How can a small helical protein grip a surface that mixes grease with charge? The target, the PIN domain nuclease of a bacterial toxin-antitoxin system, presents nonpolar side chains such as W45, I49, L82, L85, F88 and F99 alongside charged K50, K55, E81, R96 and R101. A binder has to cover the first group without leaving the second deprived of water or polar partners.

Target sequence: MPTRALLDTHSFLWFIGGNERLSRRARELIQSRSNPMFVSSASLWEIAIKHGLGKLALDRPFAELVPEQLARQQIAVIGLELAHLAEFVALPLHHRDPFDRMIVAQARVEGLPIISVDGALDPYGVERIW

Starting binder: MISKEVQELIESLLDFIKEHIENADEDELDEYLEDQEEKLEYLYENDKDEFIQFFVFLLFLASELSDDDDEEFDKEINKLLKTFAKLIN

Predicted complex (target, then binder):
Amino acid sequence: MPTRALLDTHSFLWFIGGNERLSRRARELIQSRSNPMFVSSASLWEIAIKHGLGKLALDRPFAELVPEQLARQQIAVIGLELAHLAEFVALPLHHRDPFDRMIVAQARVEGLPIISVDGALDPYGVERIW
Amino acid sequence: MISKEVQELIESLLDFIKEHIENADEDELDEYLEDQEEKLEYLYENDKDEFIQFFVFLLFLASELSDDDDEEFDKEINKLLKTFAKLIN
């Protein structure tokens, strides 16, 4: 059965960069062409903003790297909708990073597990794959 | 035509950005915020899906530009988004 999942920002970056911090299980799931994989526009905003502020390094320009990898790896982007905002504002403040809280909100609305190493997401009751 | 409530929401976002961005040239920041206000108003009238994206993007940009990372700051973000979700739904 195909696995559908939403990548958090670090999982996406580690996958496209070939980083060994990505678990073997996550890497195999994302690499399989039969598995629909998603990344949030919030993750793309986080990458672009932090890169532009010098807080996150990329080996290639964002405008080249990210679209190429999304297409090459067949990773779809989930844009922000009002239902995601409604869920976000209802979330308790267990995790202080608003990008991660938005990703959790989207995963809950869309019924998707999250590929993430971060156990701090577990209090939200999302299915976490690692 | 943008309602008074939506205009006030946009102004609240811009005030939040202005209050939480440190070390910015005030004239340059004011000019930037006036441009973003015009973009937000245009998007609200013409592309509600993109209005949602741009509003939240500006809020999250402000979050990354601010050195504030306390509970009151998080509550302000949630209050703006809660008002937004109610008005636009």
């Amino acid at each position: 059965m195909p696995t559908r999942a939403l990548l958090d920002t670090h999982s996406f970056l580690w996958f496209i960069g070939g980083n060994e911090r990505l678990s073997r299980r996550a890497r195999e799931l994302i690499q399989s062409r039969s598995n629909p994989m998603f990344v949030s526009s919030a993750s793309l905003w986080e990458i672009a903003i932090k890169h532009g502020l010098g807080k996150l390094a990329l080996d290639r320009p964002f405008a080249e790297l990210v679209p190429e990898q999304l297409a090459r790896q067949q990773i779809a982007v989930i844009g922000l909708e009002l239902a995601h905002l409604a869920e976000f504002v209802a979330l308790p403040l267990h995790h202080r990073d608003p990008f991660d809280r938005m990703i959790v909100a989207q995963a809950r609305v869309e019924g998707l597990p999250i590929i993430s190493v971060d156990g701090a997401l577990d209090p939200y009751g999302v299915e976490r794959i690692w | 035509m943008i309602s008074k409530e939506v205009q006030e929401l946009i102004e609240s976002l811009l005030d939040f950005i202005k209050e939480h961005i440190e070390n910015a040239d005030e004239d340059e920041l004011d000019e930037y915020l006036e441009d973003q206000e015009e973009k937000l108003e245009y998007l609200y009238e013409n592309d509600k899906d993109e209005f949602i994206q741009f509003f939240v993007f500006l809020l999250f940009l402000a979050s990354e530009l601010s050195d504030d990372d306390d509970e009151e700051f998080d509550k302000e973000i949630n209050k703006l988004l809660k008002t937004f979700a109610k008005l636009i739904n």

This 89-residue minibinder meets the target mainly through its third and fourth helices. All structures here are computed, so every effect on binding is a prediction and not a measurement. Each step edits the parent sequence, the best design so far, and is compared with it.

## Step 1: I52M

Problem: Binder I52, in helix 3, rests against target L82. Can methionine take its place?

Solution: The variant ranks far worse, and no reliable bound arrangement emerges. A flexible, unbranched chain may fill this spot less well than isoleucine.

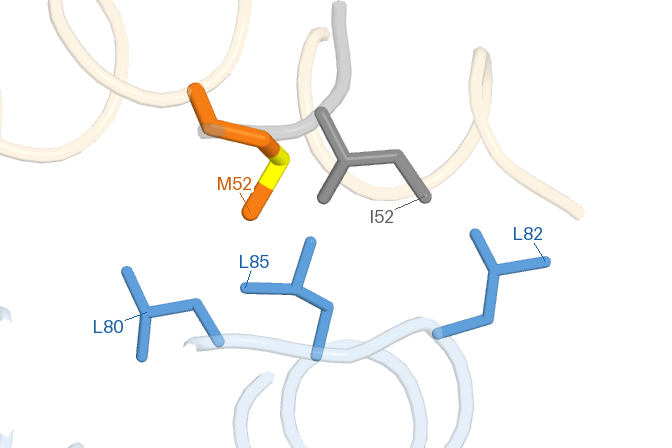
I52M near target L80, L82 and L85, with the old side chain gray, the new one orange and target residues blue. Here and below, any dashes link polar atoms that lie close in one sampled model; the discussion ignores those that don't recur across predictions.

## Step 2: E71Q

Problem: Binder E71, in helix 4, only grazes target R96. What happens when E71Q removes its charge?

Solution: The design ranks far worse and has no trustworthy placement. Attraction to the arginine may matter, though so slight a contact hardly explains the loss.

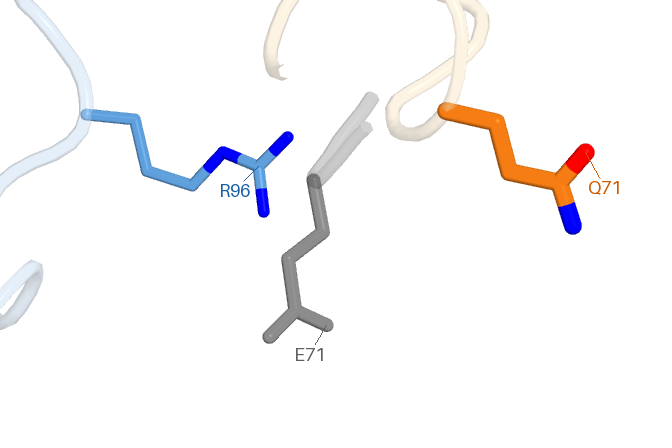
E71Q laid onto the parent's pose, beside target R96.

## Step 3: S3Q/Q7I/Q53N

Problem: Binder S3 and Q7 make no lasting target contact, while Q53 lies against target W45 and L80 and hydrogen-bonds to the L80 backbone. How do these three edits fare?

Solution: The result ranks about the same, so the parent stays. N53 keeps those contacts, suggesting that a shorter amide can serve, although binder V56 loses target L85.

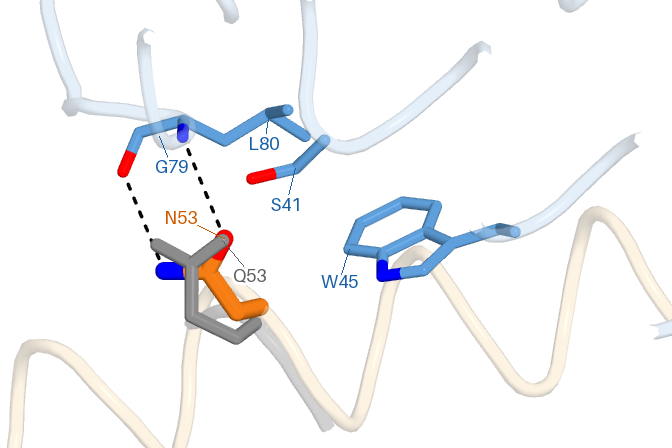
Q53N among target S41, W45, G79 and L80.

## Step 4: F60V/E64D/F84L

Problem: Binder F60 nestles among target F88, P98, F99 and M102. E64 touches target I49, K50 and F99 and pairs with K55, while F84 meets target L85. Can all three shrink?

Solution: This combination ranks far worse, and the binder shifts. V60 now meets target W45, E46, I49 and F99, D64 keeps the K55 salt bridge, and L84 loses steady contact. Lost aromatic bulk is a plausible cause, but no edit is isolated.

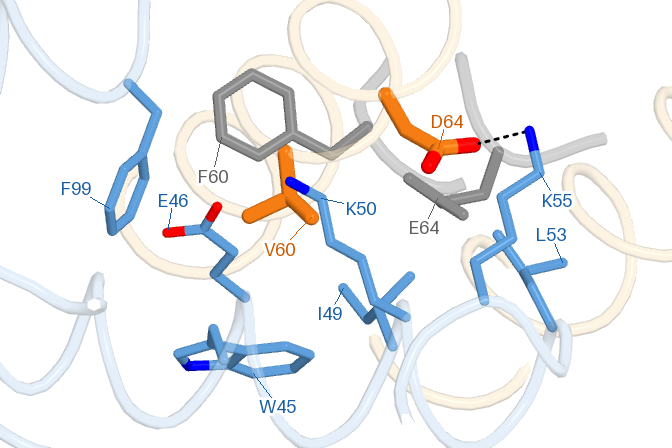
F60V/E64D near target W45, I49, K55 and F99, with the old binder laid onto the new pose.

## Step 5: L61I/D70L/E71I

Problem: Binder L61 touches target I49, D70 makes a backbone hydrogen bond with target R96, and E71 brushes that arginine. Does an all-nonpolar set suit them?

Solution: It ranks far worse, with no dependable docking. Removing two acids near R96 may be responsible, though L61I could contribute.

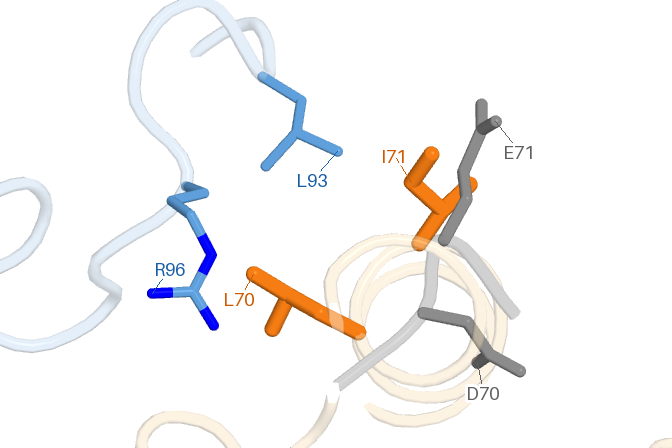
D70L/E71I near target L93 and R96.

## Step 6: F60Y/E64M/A85N

Problem: Binder F60 occupies the hollow by target F99, E64 pairs with target K55, and A85 skims target L85. What follows from changing the polarity of each?

Solution: The design ranks far worse and finds no convincing position. A hydroxyl in a greasy hollow, a lost salt bridge or a crowded position 85 could each be the cause.

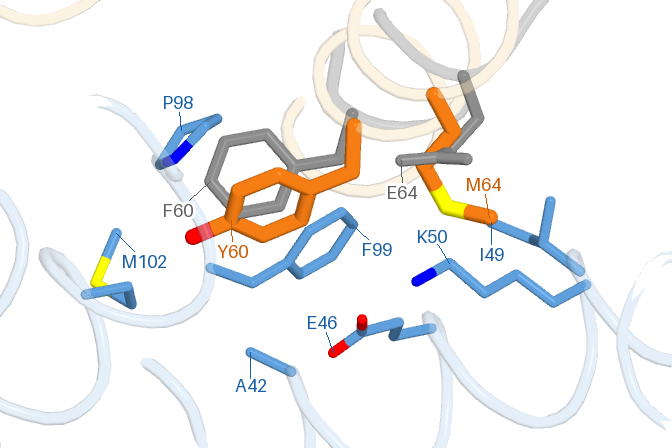
F60Y/E64M near target I49, K50, P98, F99 and M102.

## Step 7: N78D

Problem: Binder N78, in helix 4, lightly touches target F88, V89, L93 and R101. Is an acid welcome here?

Solution: N78D ranks worse. Aspartate grazes only target L93, while binder A85 replaces V56 against target L85. Charge may suit these mostly nonpolar surroundings poorly, and no bridge to R101 forms to compensate.

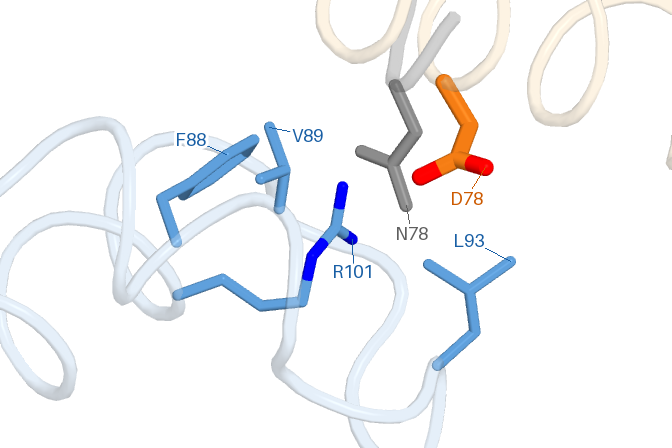
N78D near target F88, V89, L93 and R101.

## Step 8: L14Q/D30V/L61H

Problem: Binder L14 and D30, in helices 1 and 2, have no steady hold on the target, and L61 leans on target I49. What do these replacements do?

Solution: Together they rank better and become the parent sequence. H61 still meets I49, binder E64 gains target L53, and Q14 and V30 still lack steady contacts. Histidine may fit this spot well, but this step cannot apportion the credit.

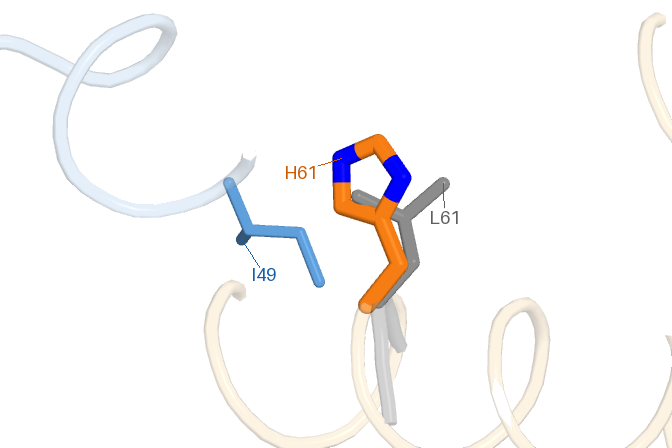
L61H beside target I49.

## Step 9: D49N/Q53R/L81G

Problem: Binder D49 sits near the like-charged target E81. Q53 hydrogen-bonds to target S41 and the L80 backbone, and binder L81 covers target L85 and F88. How does this trio fare?

Solution: It ranks far worse, without a credible complex. Any relief of repulsion is probably outweighed by a bulky arginine or by glycine, which removes packing and weakens helices.

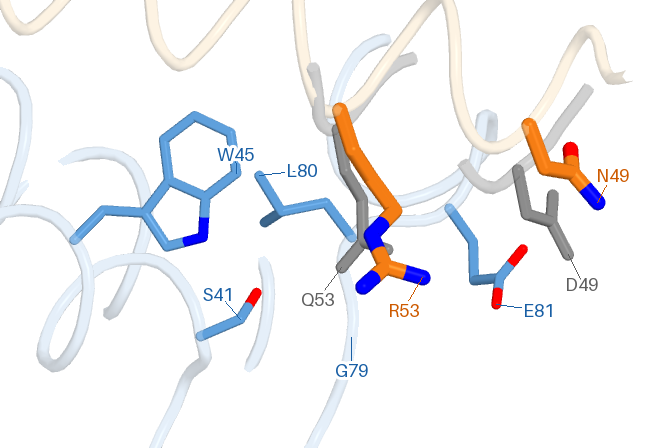
Q53R/D49N near target S41, W45, L80 and E81.

## Step 10: F60I/E71Q/A85T

Problem: Binder F60 fills the hollow around target F88 and F99, E71 grazes target R96, and A85 now rests on target L85. Can these positions accept the edits?

Solution: The variant ranks far worse, and its placement is uncertain. E71Q was already costly alone, so little can be concluded about the other two.

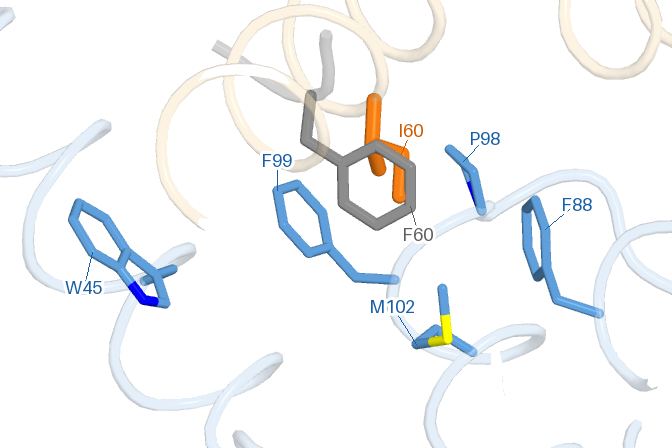
F60I among target W45, F88, P98, F99 and M102.

## Step 11: I52V/D74E/A85K

Problem: Binder I52 contacts target L80 and L82, D74 touches target L93 and pairs with R96, and A85 meets target L85. What if the first shrinks and the others grow?

Solution: Far worse is how this set ranks, with no reliable binding mode. Thinner packing, a misplaced carboxylate or an intruding lysine might each contribute.

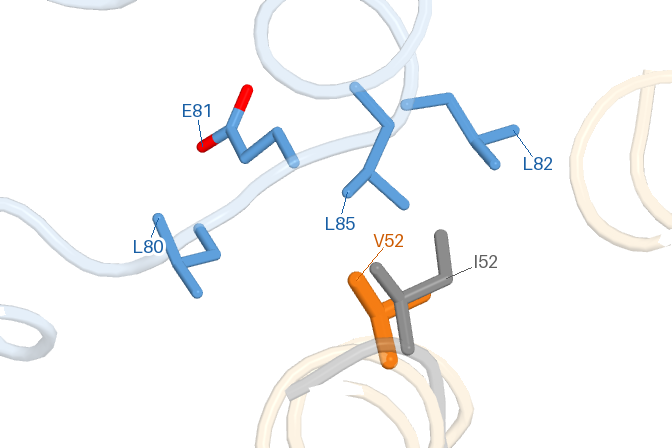
I52V near target L80, E81, L82 and L85.

## Step 12: A85K

Problem: Binder A85 lies against target L85. What does lysine do on its own?

Solution: It ranks far worse, and the binder moves. K85 merely brushes target V89, and the binder's hydrogen bonds to target L80 and from D70 to target R96 disappear. A long, charged chain probably fits badly against this nonpolar patch.

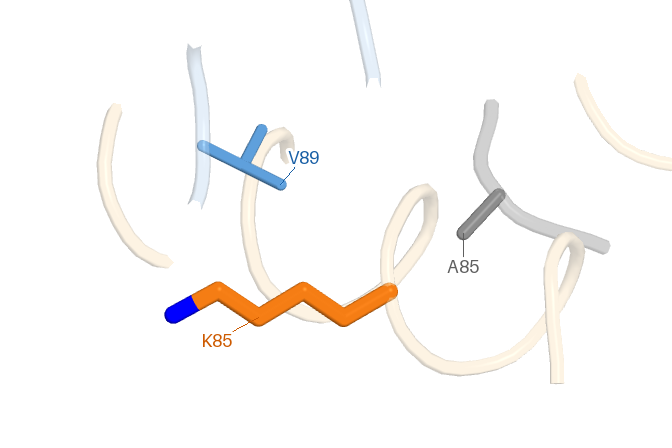
A85K near target V89, with the old binder laid onto the new pose.

## Step 13: D49Y

Problem: Binder D49, in helix 3, sits close to another acid, target E81. How does tyrosine compare?

Solution: D49Y ranks better and joins the parent sequence. The tyrosine only skims target G79, L80 and E81, so relief of charge repulsion seems a likelier reason than new packing.

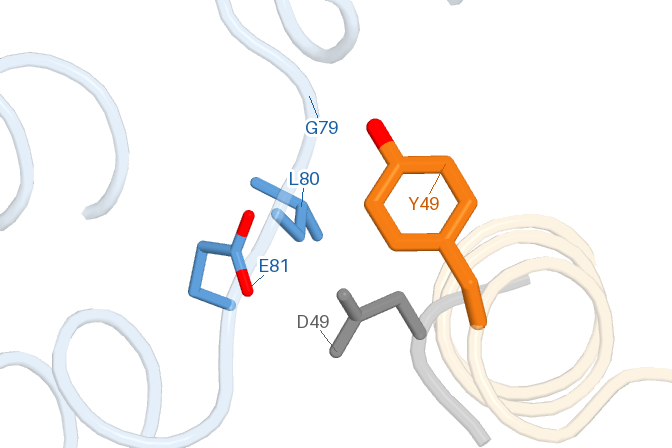
D49Y near target G79, L80 and E81.

## Step 14: I77E

Problem: Binder I77, in helix 4, presses on target F88, with R101 nearby. Would glutamate serve here?

Solution: The edit ranks worse. E77 forms a salt bridge with target R101 but gives up F88, and the ion pair apparently does not repay the lost nonpolar contact.

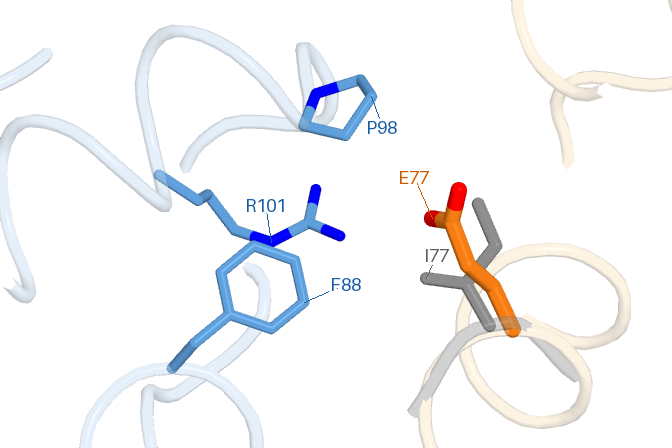
I77E near target F88, P98 and R101.

## Step 15: I52V

Problem: Binder I52 sits against target L80 and L82. Does removing a single carbon matter?

Solution: Valine ranks far worse. It scarcely reaches either leucine, and a new hydrogen bond from binder N78 to target R101 does not compensate. Taken with I52M, this suggests that both reach and shape count.

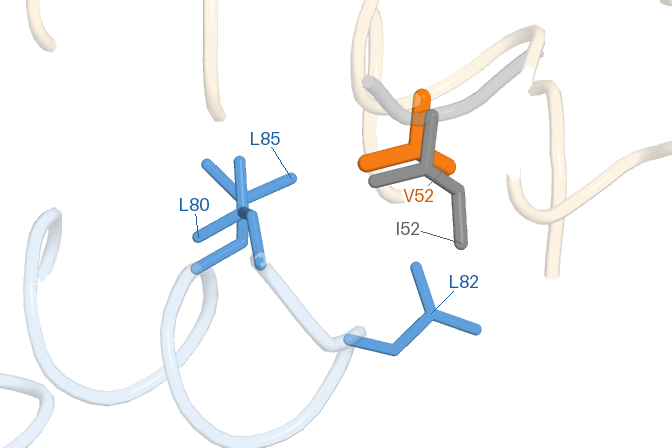
I52V near target L80, L82 and L85.

## Step 16: L13F/Y49D/A85K

Problem: Binder Y49 grazes target G79, L80 and E81, while L13 and A85 have no steady target contact in this parent. What do the three edits bring?

Solution: The design ranks far worse and shifts. None of the new residues holds the target, binder Q53 loses target L80, and F60 loses target F88. The restored acid and the lysine are both suspects, given steps 12 and 13.

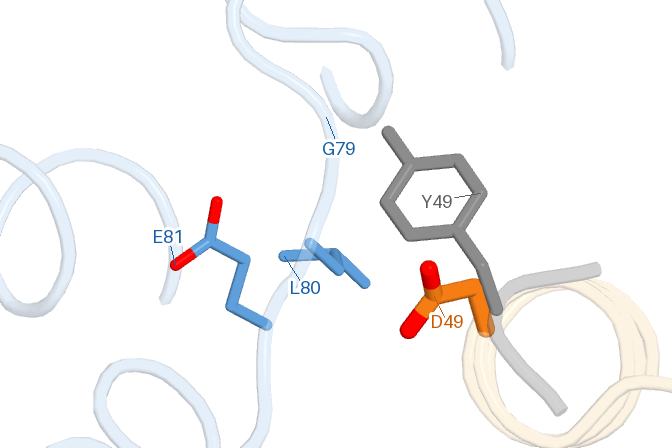
Y49D near target G79, L80 and E81.

## Step 17: D70E

Problem: Binder D70 makes a backbone hydrogen bond with target R96 from the start of helix 4. Can a longer acid substitute?

Solution: D70E ranks far worse although the bond persists. The contacts do not explain this; aspartate may simply stabilize the helix start better.

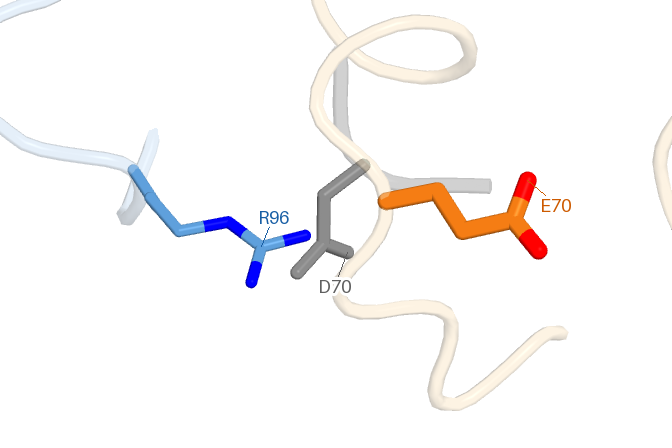
D70E beside target R96.

## Step 18: H61L

Problem: Binder H61 lies against target I49. What happens when leucine returns?

Solution: The reversal ranks worse. L61 only brushes target I49 and L53, and the binder shifts, losing target L80 from Q53 and target F88 from F60, while its I2 reaches target P67, L70 and A71. Histidine therefore probably contributed in step 8, perhaps by steadying the pose.

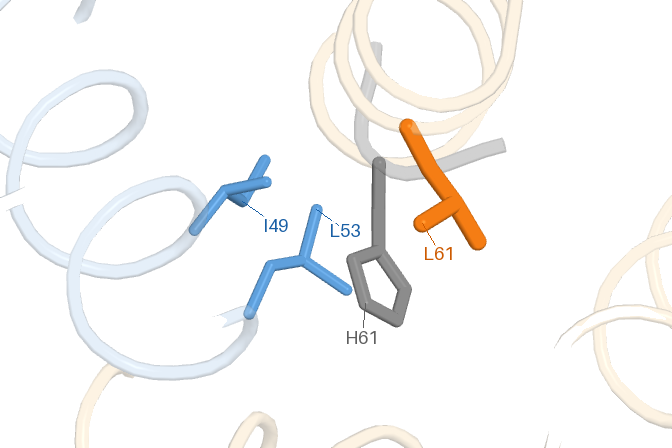
H61L near target I49 and L53.

## What this target wants

The best design carries L14Q/D30V/D49Y/L61H. It ranks far better than the start, and its interface is predicted with confidence.

Final binder: MISKEVQELIESLQDFIKEHIENADEDELVEYLEDQEEKLEYLYENDKYEFIQFFVFLLFHASELSDDDDEEFDKEINKLLKTFAKLIN

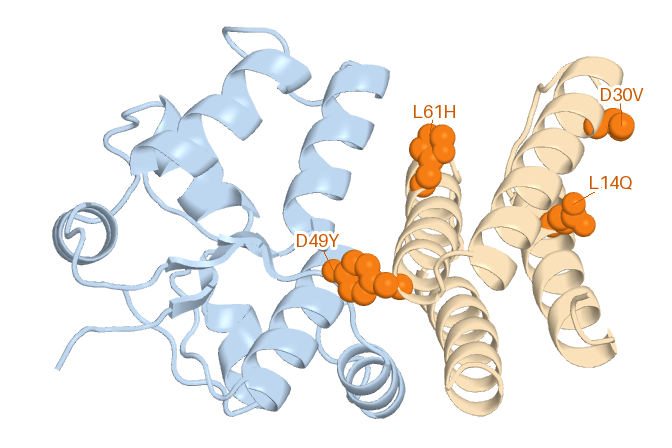
The final complex, with the target pale blue, the binder pale orange and side chains that differ from the start as orange spheres.

The predictions favor a nonpolar core. In helix 3, binder I52 meets target L80 and L82, V56 and F57 cover target W45, and F60 fills the hollow by target F99, though F60 was only changed alongside other residues. In helix 4, binder I77 and L81 cover target F88, and F84 meets target L82 and L85.

Around that core, the models favor an amide at binder position 53 for the target L80 backbone, histidine at 61 against target I49, and tyrosine over aspartate at 49. They also retain binder E64 opposite target K55, and D70, E71 and D74 near target R96.

The changes they disfavor are valine or methionine at binder position 52, acids at 77 or 78, lysine at 85, and even the mild-looking D70E and E71Q.